User: The target is a bacterial OmpA-like domain-containing protein, and the site spans a helix, the neighbouring strand and a loop.

Target sequence: MIHFDFDRAILRPGDVQVLDEKLPILRDNPQLRIRVAGNCDERGSDEYNLALGNRRAITAKQYLVAHGIDASRIEVVSYGKEKPIDPGHNEEAWAKDRNDQFENLSTNVVLR

Starting minibinder: DPSEADELLGEMILEAILEMAKALERVIERKIRKAEETGMSPEELLEEIEESLRFFEAFVQEERDEYENARRKRRQ

Predicted starting complex, target first:
């Protein structure tokens, strides 16, 4: 899971490292398909947050594709503010809710 | 190769637009359901749907601008 600052879809250095750690797994398991789900904290309209979550997911996909992963292996979705990790109304909760989640779509993959 | 980079960016942008269109469908469905539950007037519901569509149009314009800007930079 990677996280974002308020109203941003920019990869932070620590989250770039998380993506870098996924690259050898994806390369060594060419049948592996994943979903990147972009999410936002509660502030703003549904539409705005859907667009922001979309941008967050695409940013992560763009990074992985730029580093050699076939785009067809990476599905994206935005849930906007529909699926908060923490429903609280404070910065601690909101920081957790600003994320991309990575889901394994393959059922027969042995990770290396 | 700049032409391969342009094609990949274009494909990513079209994917972003498609996913936003699917998400917009979910938003509109929720607005219709809420209108039924709360007795919202058809006029109020149409205004909310129109606002969602204006937001989507702006989103598409931003994606188009990003594509054209990136392409222009590579060709200079």
């Amino acid at each position: 899971m990677i996280h974002f600052d308020f109203d941003r879809a920019i990869l932070r250095p620590g989250d770039v490292q998380v993506l870098d750690e996924k690259l050898p797994i994806l390369r060594d398991n060419p049948q592996l398909r994943i979903r990147v789900a972009g999410n936002c904290d509660e502030r703003g309209s549904d539409e705005y947050n859907l667009a922001l979550g979309n941008r967050r997911a695409i940013t992560a996909k763009q990074y992985l594709v730029a580093h050699g992963i076939d785009a067809s292996r990476i599905e994206v979705v935005s849930y906007g503010k529909e699926k908060p990790i923490d429903p609280g109304h404070n910065e601690e909760a909101w920081a957790k809710d600003r994320n991309d989640q990575f889901e394994n779509l393959s059922t027969n993959v042995v990770l290396r | 190769d700049p032409s391969e980079a342009d094609e990949l960016l274009g494909e990513m942008i079209l994917e972003a637009i498609l996913e936003m269109a699917k998400a917009l469908e979910r938003v509109i469905e929720r607005k219709i359901r809420k209108a039924e539950e709360t007795g919202m007037s058809p006029e109020e519901l149409l205004e909310e749907i129109e606002e969602s569509l204006r937001f989507f149009e702006a989103f598409v314009q931003e994606e188009r601008d990003e594509y054209e800007n990136a392409r222009r930079k590579r060709r200079q």

How do they meet?

Expert: All structures and binding outcomes here are computed, with no experiment behind them. On the binder's first helix, M12 rests against target K61 and Q62, while M20, A23 and V27 gather around target L50. Binder E15 forms a salt bridge with target K61, as binder R26 and R30 do with target E82. The second helix reaches target E47, Y48, A51 and R55. Each round edits the best binder so far, the baseline.

User: Binder E19 lies against target V76, and binder F55 against target E47, Y48 and A51. Do E19->L and F55->L improve complementarity?

Expert: No, predicted binding worsens, and the baseline stays. No reliable bound arrangement emerges, so contacts cannot show which edit is responsible.

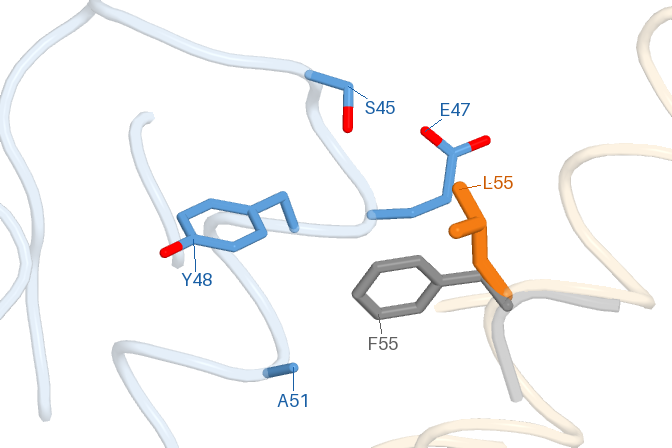
F55->L near target E47, Y48 and A51, with the old side chain gray, the new one orange and target residues blue. Dashes in these pictures mark polar contacts in a single prediction; a bond that most other predictions lack is treated as absent in the text.

User: Binder L8 grazes target V65, K31 pairs with target E47, F59 touches target A51, and E63 brushes target R55. Tell me whether L8->F, K31->V, F59->Y and E63->D affect binding.

Expert: They seem to: modelled binding weakens, and the binder's placement becomes uncertain. Valine cannot keep the salt bridge, which may contribute.

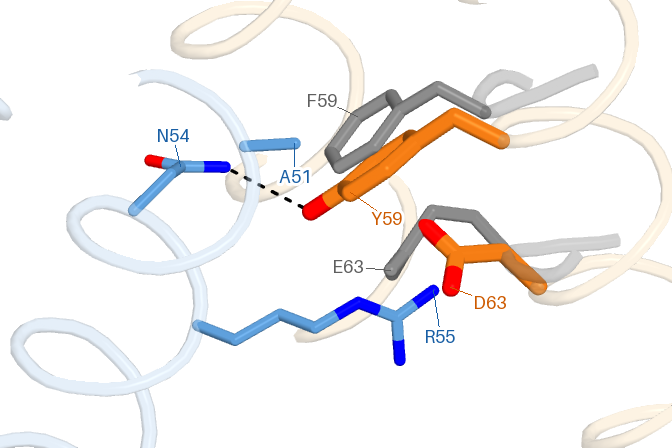
F59->Y and E63->D near target A51, N54 and R55.

User: Binder E15 meets target K61 and V76, while binder R26 pairs with target E82 and hydrogen-bonds to the target's S78 backbone. Predict the outcome of E15->A with R26->Q.

Expert: Complex formation is predicted to be disfavoured, with no dependable pose. Both edits remove a charge that complements the target, a plausible cause.

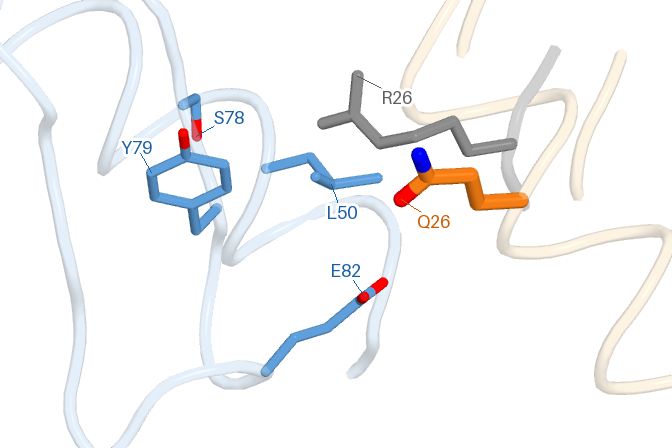
R26->Q near target S78, Y79 and E82.

User: E15->Y also replaces the partner of target K61, and F55->N removes the ring beside target Y48. Is this variant a stronger binder?

Expert: No, it is predicted to be weaker and cannot be placed reliably. Losing the charge, the aromatic packing or both could explain it. The starting design remains the baseline.

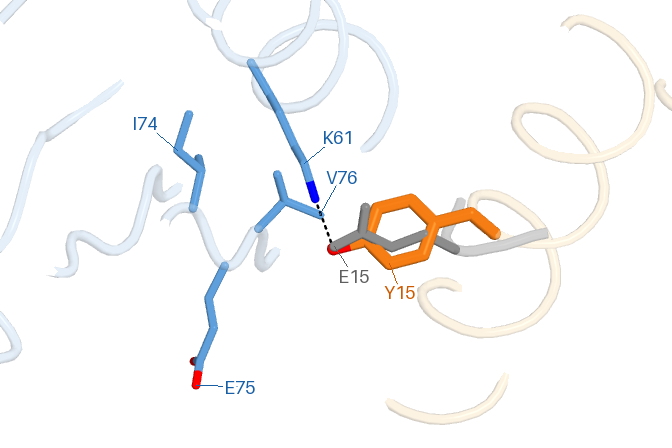
E15->Y near target K61, I74 and V76.

User: Binder E4 has no lasting target contact, and E19 touches target V76. Do E4->A and E19->V improve the fit?

Expert: Yes, predicted binding improves, and both enter the baseline. Binder V19 sits against target N54, V76 and V77, while A4 stays out of contact. A compact nonpolar side chain probably suits these strand valines better than a carboxylate, which is costly to shield from water, though the edits are not tested separately.

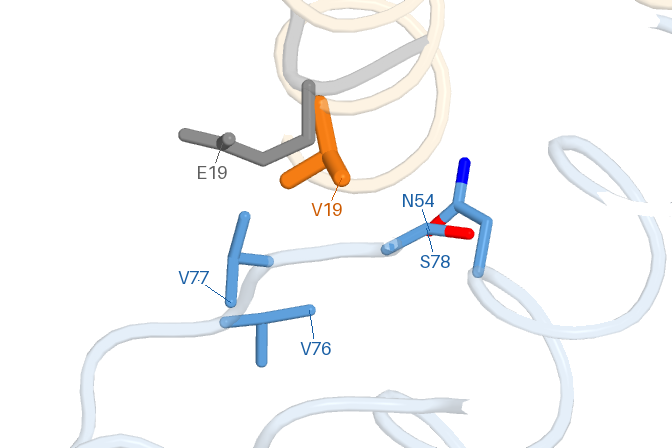
E19->V near target N54, V76 and V77.

User: Binder M20 rests on target L50 and A51. Does M20->Q affect binding?

Expert: It doesn't appear to in the predictions, so the baseline keeps methionine. Glutamine retains target A51 and trades the L50 contact for a hydrogen bond to target N54, perhaps an even exchange.

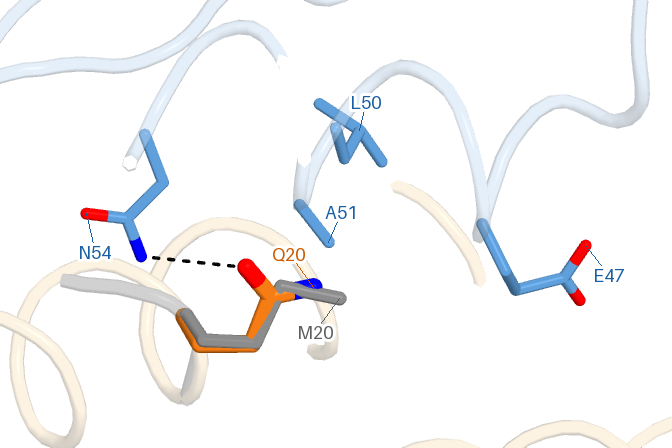
M20->Q near target L50, A51 and N54.

User: Binder E15 both leans on target K61 and pairs with its charge. What should E15->D do to complex formation?

Expert: It is predicted to be disfavoured, so the edit is dropped. Aspartate keeps the salt bridge but loses the packing, suggesting that glutamate's extra methylene is useful in this baseline.

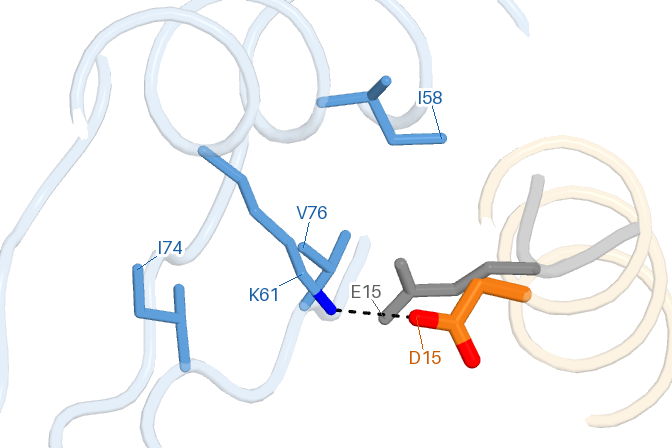
E15->D near target I58, K61 and V76.

User: Binder V27 touches target E47 and L50. Is the V27->L variant a stronger binder?

Expert: Yes, it is predicted to be far stronger, and it becomes the baseline. Leucine keeps those contacts and reaches target D46. Its longer nonpolar side chain probably fills space that valine leaves open at the start of the target helix. Even acidic residues offer carbon atoms to pack against.

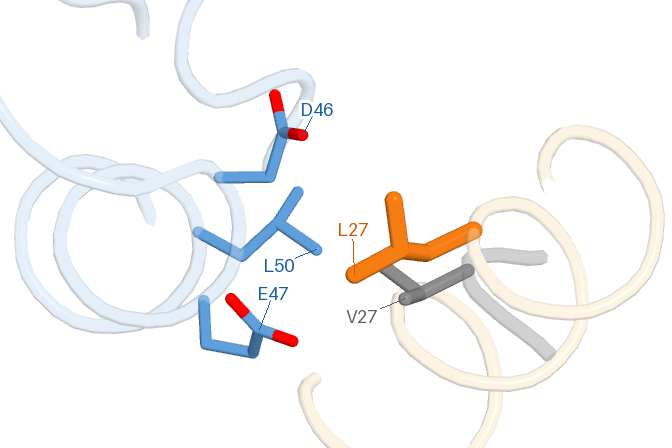
V27->L near target D46, E47 and L50.

User: Binder E15 still engages target K61, while binder A58 has no regular partner. Do E15->S and A58->G improve complementarity?

Expert: No, computed binding worsens, and neither is kept. Neither new residue holds a target contact. Serine is probably too short, and lacks the charge, to engage target K61, and glycine may also loosen the second helix.

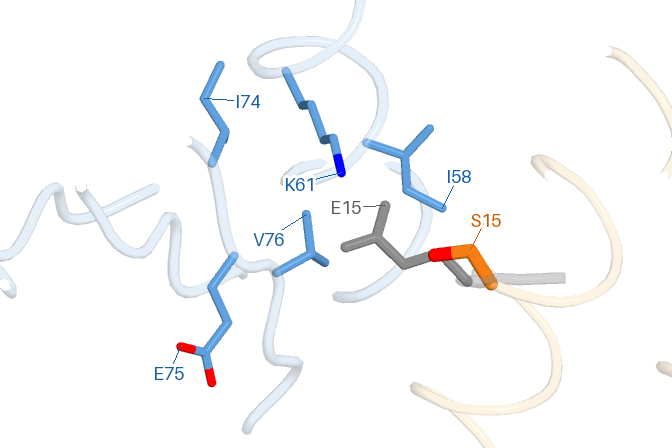
E15->S near target I58, K61 and V76.

User: Binder V19 meets target N54, V76 and V77, and R26 meets target S78, Y79 and E82. Binder L8 and E66 lack stable contacts. Tell me whether L8->I, V19->L, R26->I and E66->L affect binding.

Expert: They seem to: predicted binding weakens sharply, leaving no trustworthy pose, and the baseline stands. Isoleucine cannot reproduce arginine's polar bonds, and leucine may crowd the strand, but neither explanation is isolated.

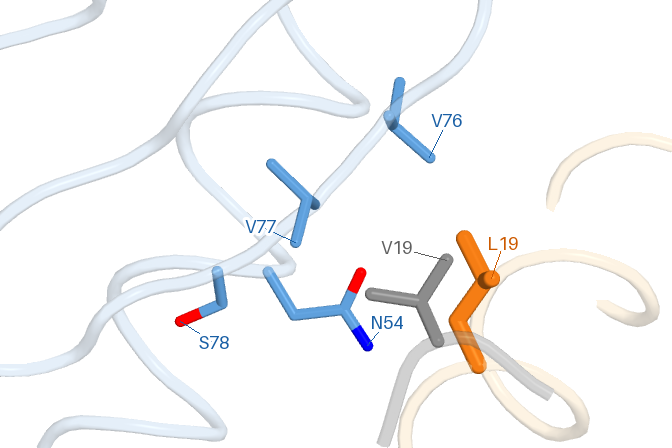
V19->L near target N54, V76 and V77.

User: Binder A16 has a backbone hydrogen bond with target N54, M20 touches target L50 and A51, and binder L8 and R64 have no steady partners. Predict the outcome of L8->F, A16->S, M20->Q and R64->I.

Expert: Complex formation is predicted to be favoured, and all join the baseline. F8 reaches target V65, S16 keeps the backbone bond and adds target I58, and Q20 touches target A51 while hydrogen-bonding to N54. Binder I64 stays unengaged, but binder M12 and E15 now also meet target I58. Broader coverage of the target helix probably helps. Since M20->Q alone is about neutral on an earlier baseline, the gain may need the other edits.

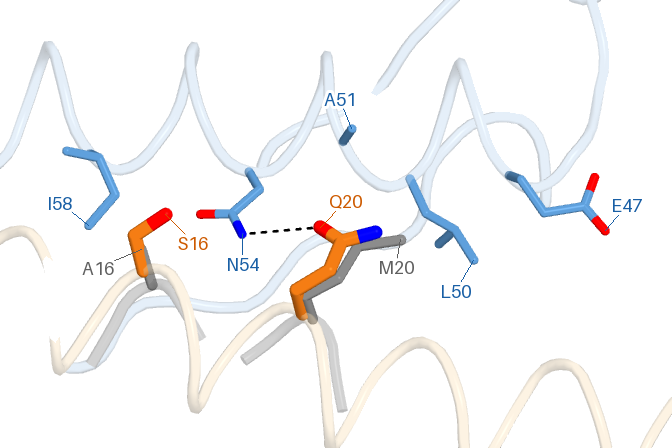
M20->Q and A16->S near target A51, N54 and I58.

User: Binder E7 makes no persistent target contact. Is the E7->R variant stronger?

Expert: No, it is expected to bind about as well, so E7 stays. Arginine finds no partner either, which probably explains why reversing the charge matters little.

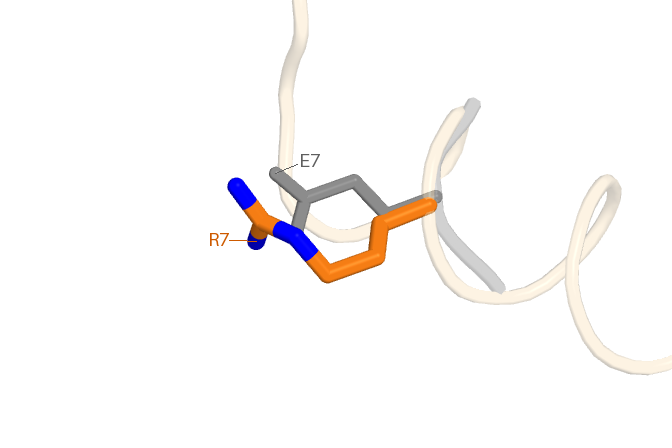
E7->R, with no target residue close enough to draw.

User: Binder M12 lies across target I58, K61 and Q62, and Q20 meets target A51 and N54. Do M12->F and Q20->S improve the fit?

Expert: No, predicted binding worsens, and both are dropped. F12 trades target I58 for V65, and S20 only skims target N54. Binder S16 gains a hydrogen bond to target N54 but loses I58, and binder F55 loses target A51. Thinner packing along the target helix may be the cost.

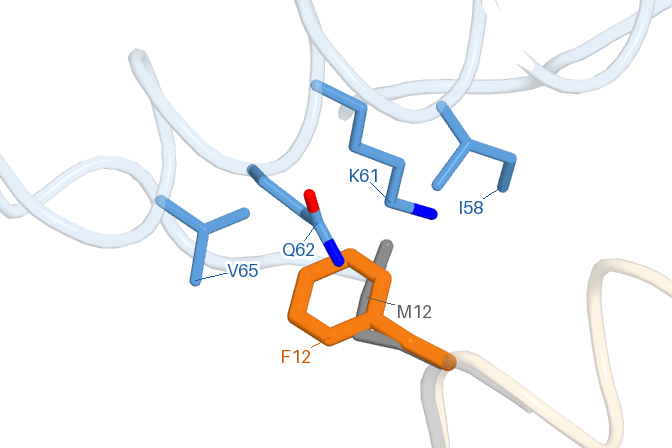
M12->F near target I58, K61, Q62 and V65.

User: Binder G10 and L14 lack steady contacts, V19 sits against the target strand, and Q20 bonds to target N54. Do G10->L, L14->A, V19->T and Q20->M affect binding?

Expert: They seem to: modelled binding weakens, so the baseline holds. T19 keeps target N54 and V76 but loses V77, and M20 swaps the hydrogen bond for target L50. Binder S16 gains a hydrogen bond to target N54, while binder S52 loses its packing against target E47. Threonine's hydroxyl may suit the nonpolar strand poorly, though the other edits could contribute.

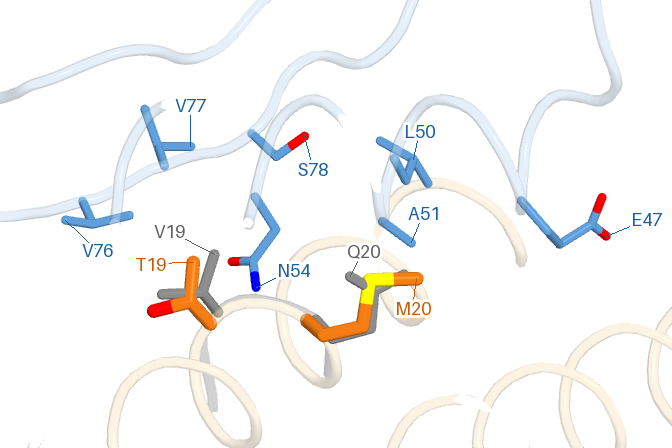
V19->T and Q20->M near target L50, N54, V76 and V77.

User: Binder M12 covers target I58, K61 and Q62, F59 touches target A51, and binder G10 and K34 are unengaged. Predict the outcome of G10->L, M12->Y, K34->E and F59->P.

Expert: Complex formation is predicted to be strongly disfavoured, with no reliable placement, and nothing is kept. Proline lacks the backbone hydrogen a helix needs and may distort the second helix, while tyrosine may fit poorly where flexible methionine lies.

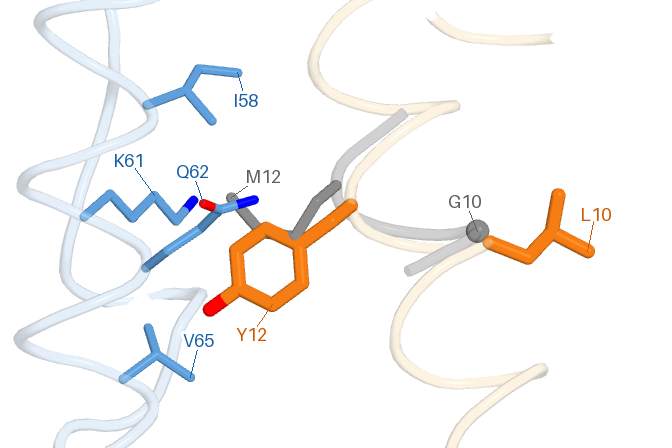
M12->Y and G10->L, with target I58, K61, Q62 and V65.

User: Binder S3 has no regular partner, while E15 now touches target I58 as well as K61. Is the variant with S3->E and E15->D stronger?

Expert: No, it is predicted to bind about as well, and the baseline is unchanged. E3 makes no steady contact, and D15 keeps target I58 and the K61 salt bridge. The I58 contact, absent in the earlier aspartate round, may cushion the shortening, although S3->E could also compensate.

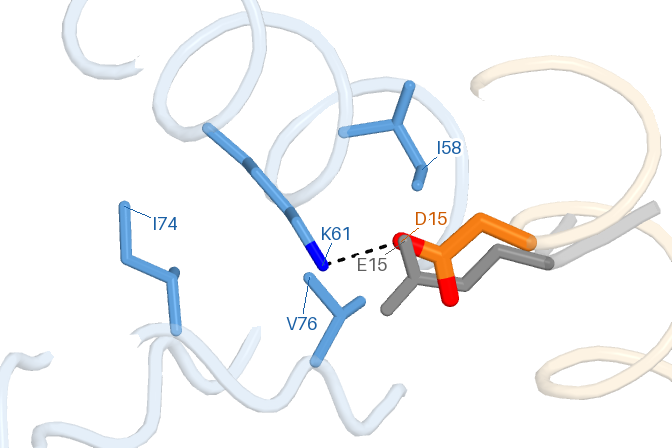
E15->D near target I58, K61 and V76.

User: Neither I13 nor A21 of the binder holds a target contact. Do I13->K and A21->G improve complementarity?

Expert: No, computed binding is essentially unchanged, and neither is adopted. The new residues also stay out of contact, the likely reason.

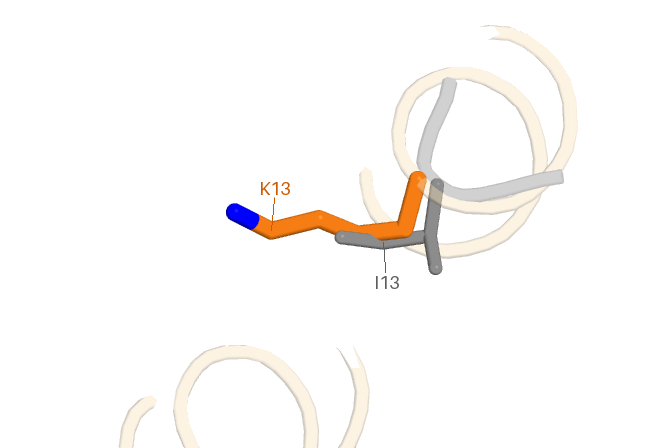
I13->K, with no target residue close enough to draw.

User: Binder F8 touches target V65, E15 meets target I58 and K61, L27 covers target D46, E47 and L50, and binder E63 pairs with target R55. Tell me whether F8->Y, E15->V, L27->P and E63->Q affect binding.

Expert: They seem to: predicted binding weakens, and the baseline stays. Y8 keeps target V65, but V15 and Q63 lose their salt bridges, and P27 retains only target L50. Binder R26 also loses target Y79. These losses, and proline's strain on the helix, probably outweigh the contacts that binder S16 and Q20 gain around target L50, A51 and N54.

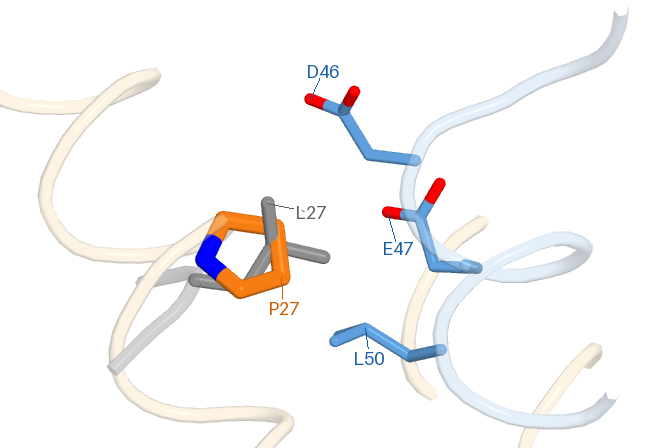
L27->P near target D46, E47 and L50.

User: Which design is best overall?

Expert: The one carrying E4->A, L8->F, A16->S, E19->V, M20->Q, V27->L and R64->I. It is predicted to bind far better than the start, with a confidently modelled interface.

Final sequence: DPSAADEFLGEMILESILVQAKALERLIERKIRKAEETGMSPEELLEEIEESLRFFEAFVQEEIDEYENARRKRRQ

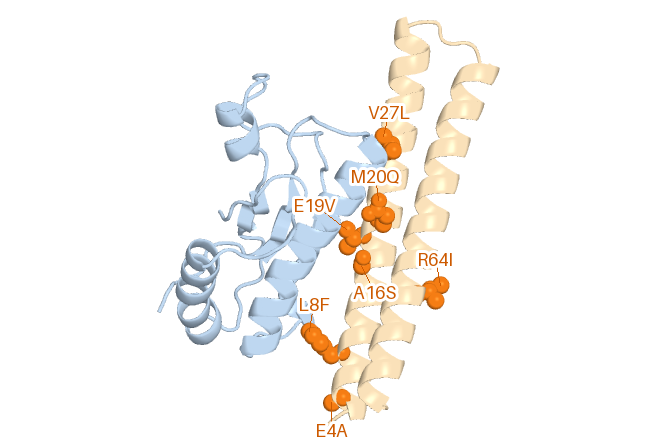
The final complex, with the target pale blue, the binder pale orange and side chains that differ from the start as orange spheres.

User: What does this target want from a binder?

Expert: The predictions favour well-sized nonpolar side chains along the first helix. The clearest case is leucine at binder position 27, against target D46, E47 and L50. Grouped edits also support valine at 19 against the strand, methionine at 12 and serine at 16 beside target I58, and phenylalanine at 8 on target V65. Position 20 accepts methionine or glutamine. On the second helix, binder F55 and F59 cover the area around target A51.

Around that packing, the favoured design matches charges: binder E15 with target K61, binder R26 and R30 with target E82, binder K31 with target E47, and binder E62, E63 and E66 with target R55.

The predictions argue against removing the acid at 15 or the arginine at 26, putting an aromatic ring at 12, shrinking F55, or placing proline within the helices, though all that evidence comes from combined edits. Rounds that change only positions outside the interface make little predicted difference.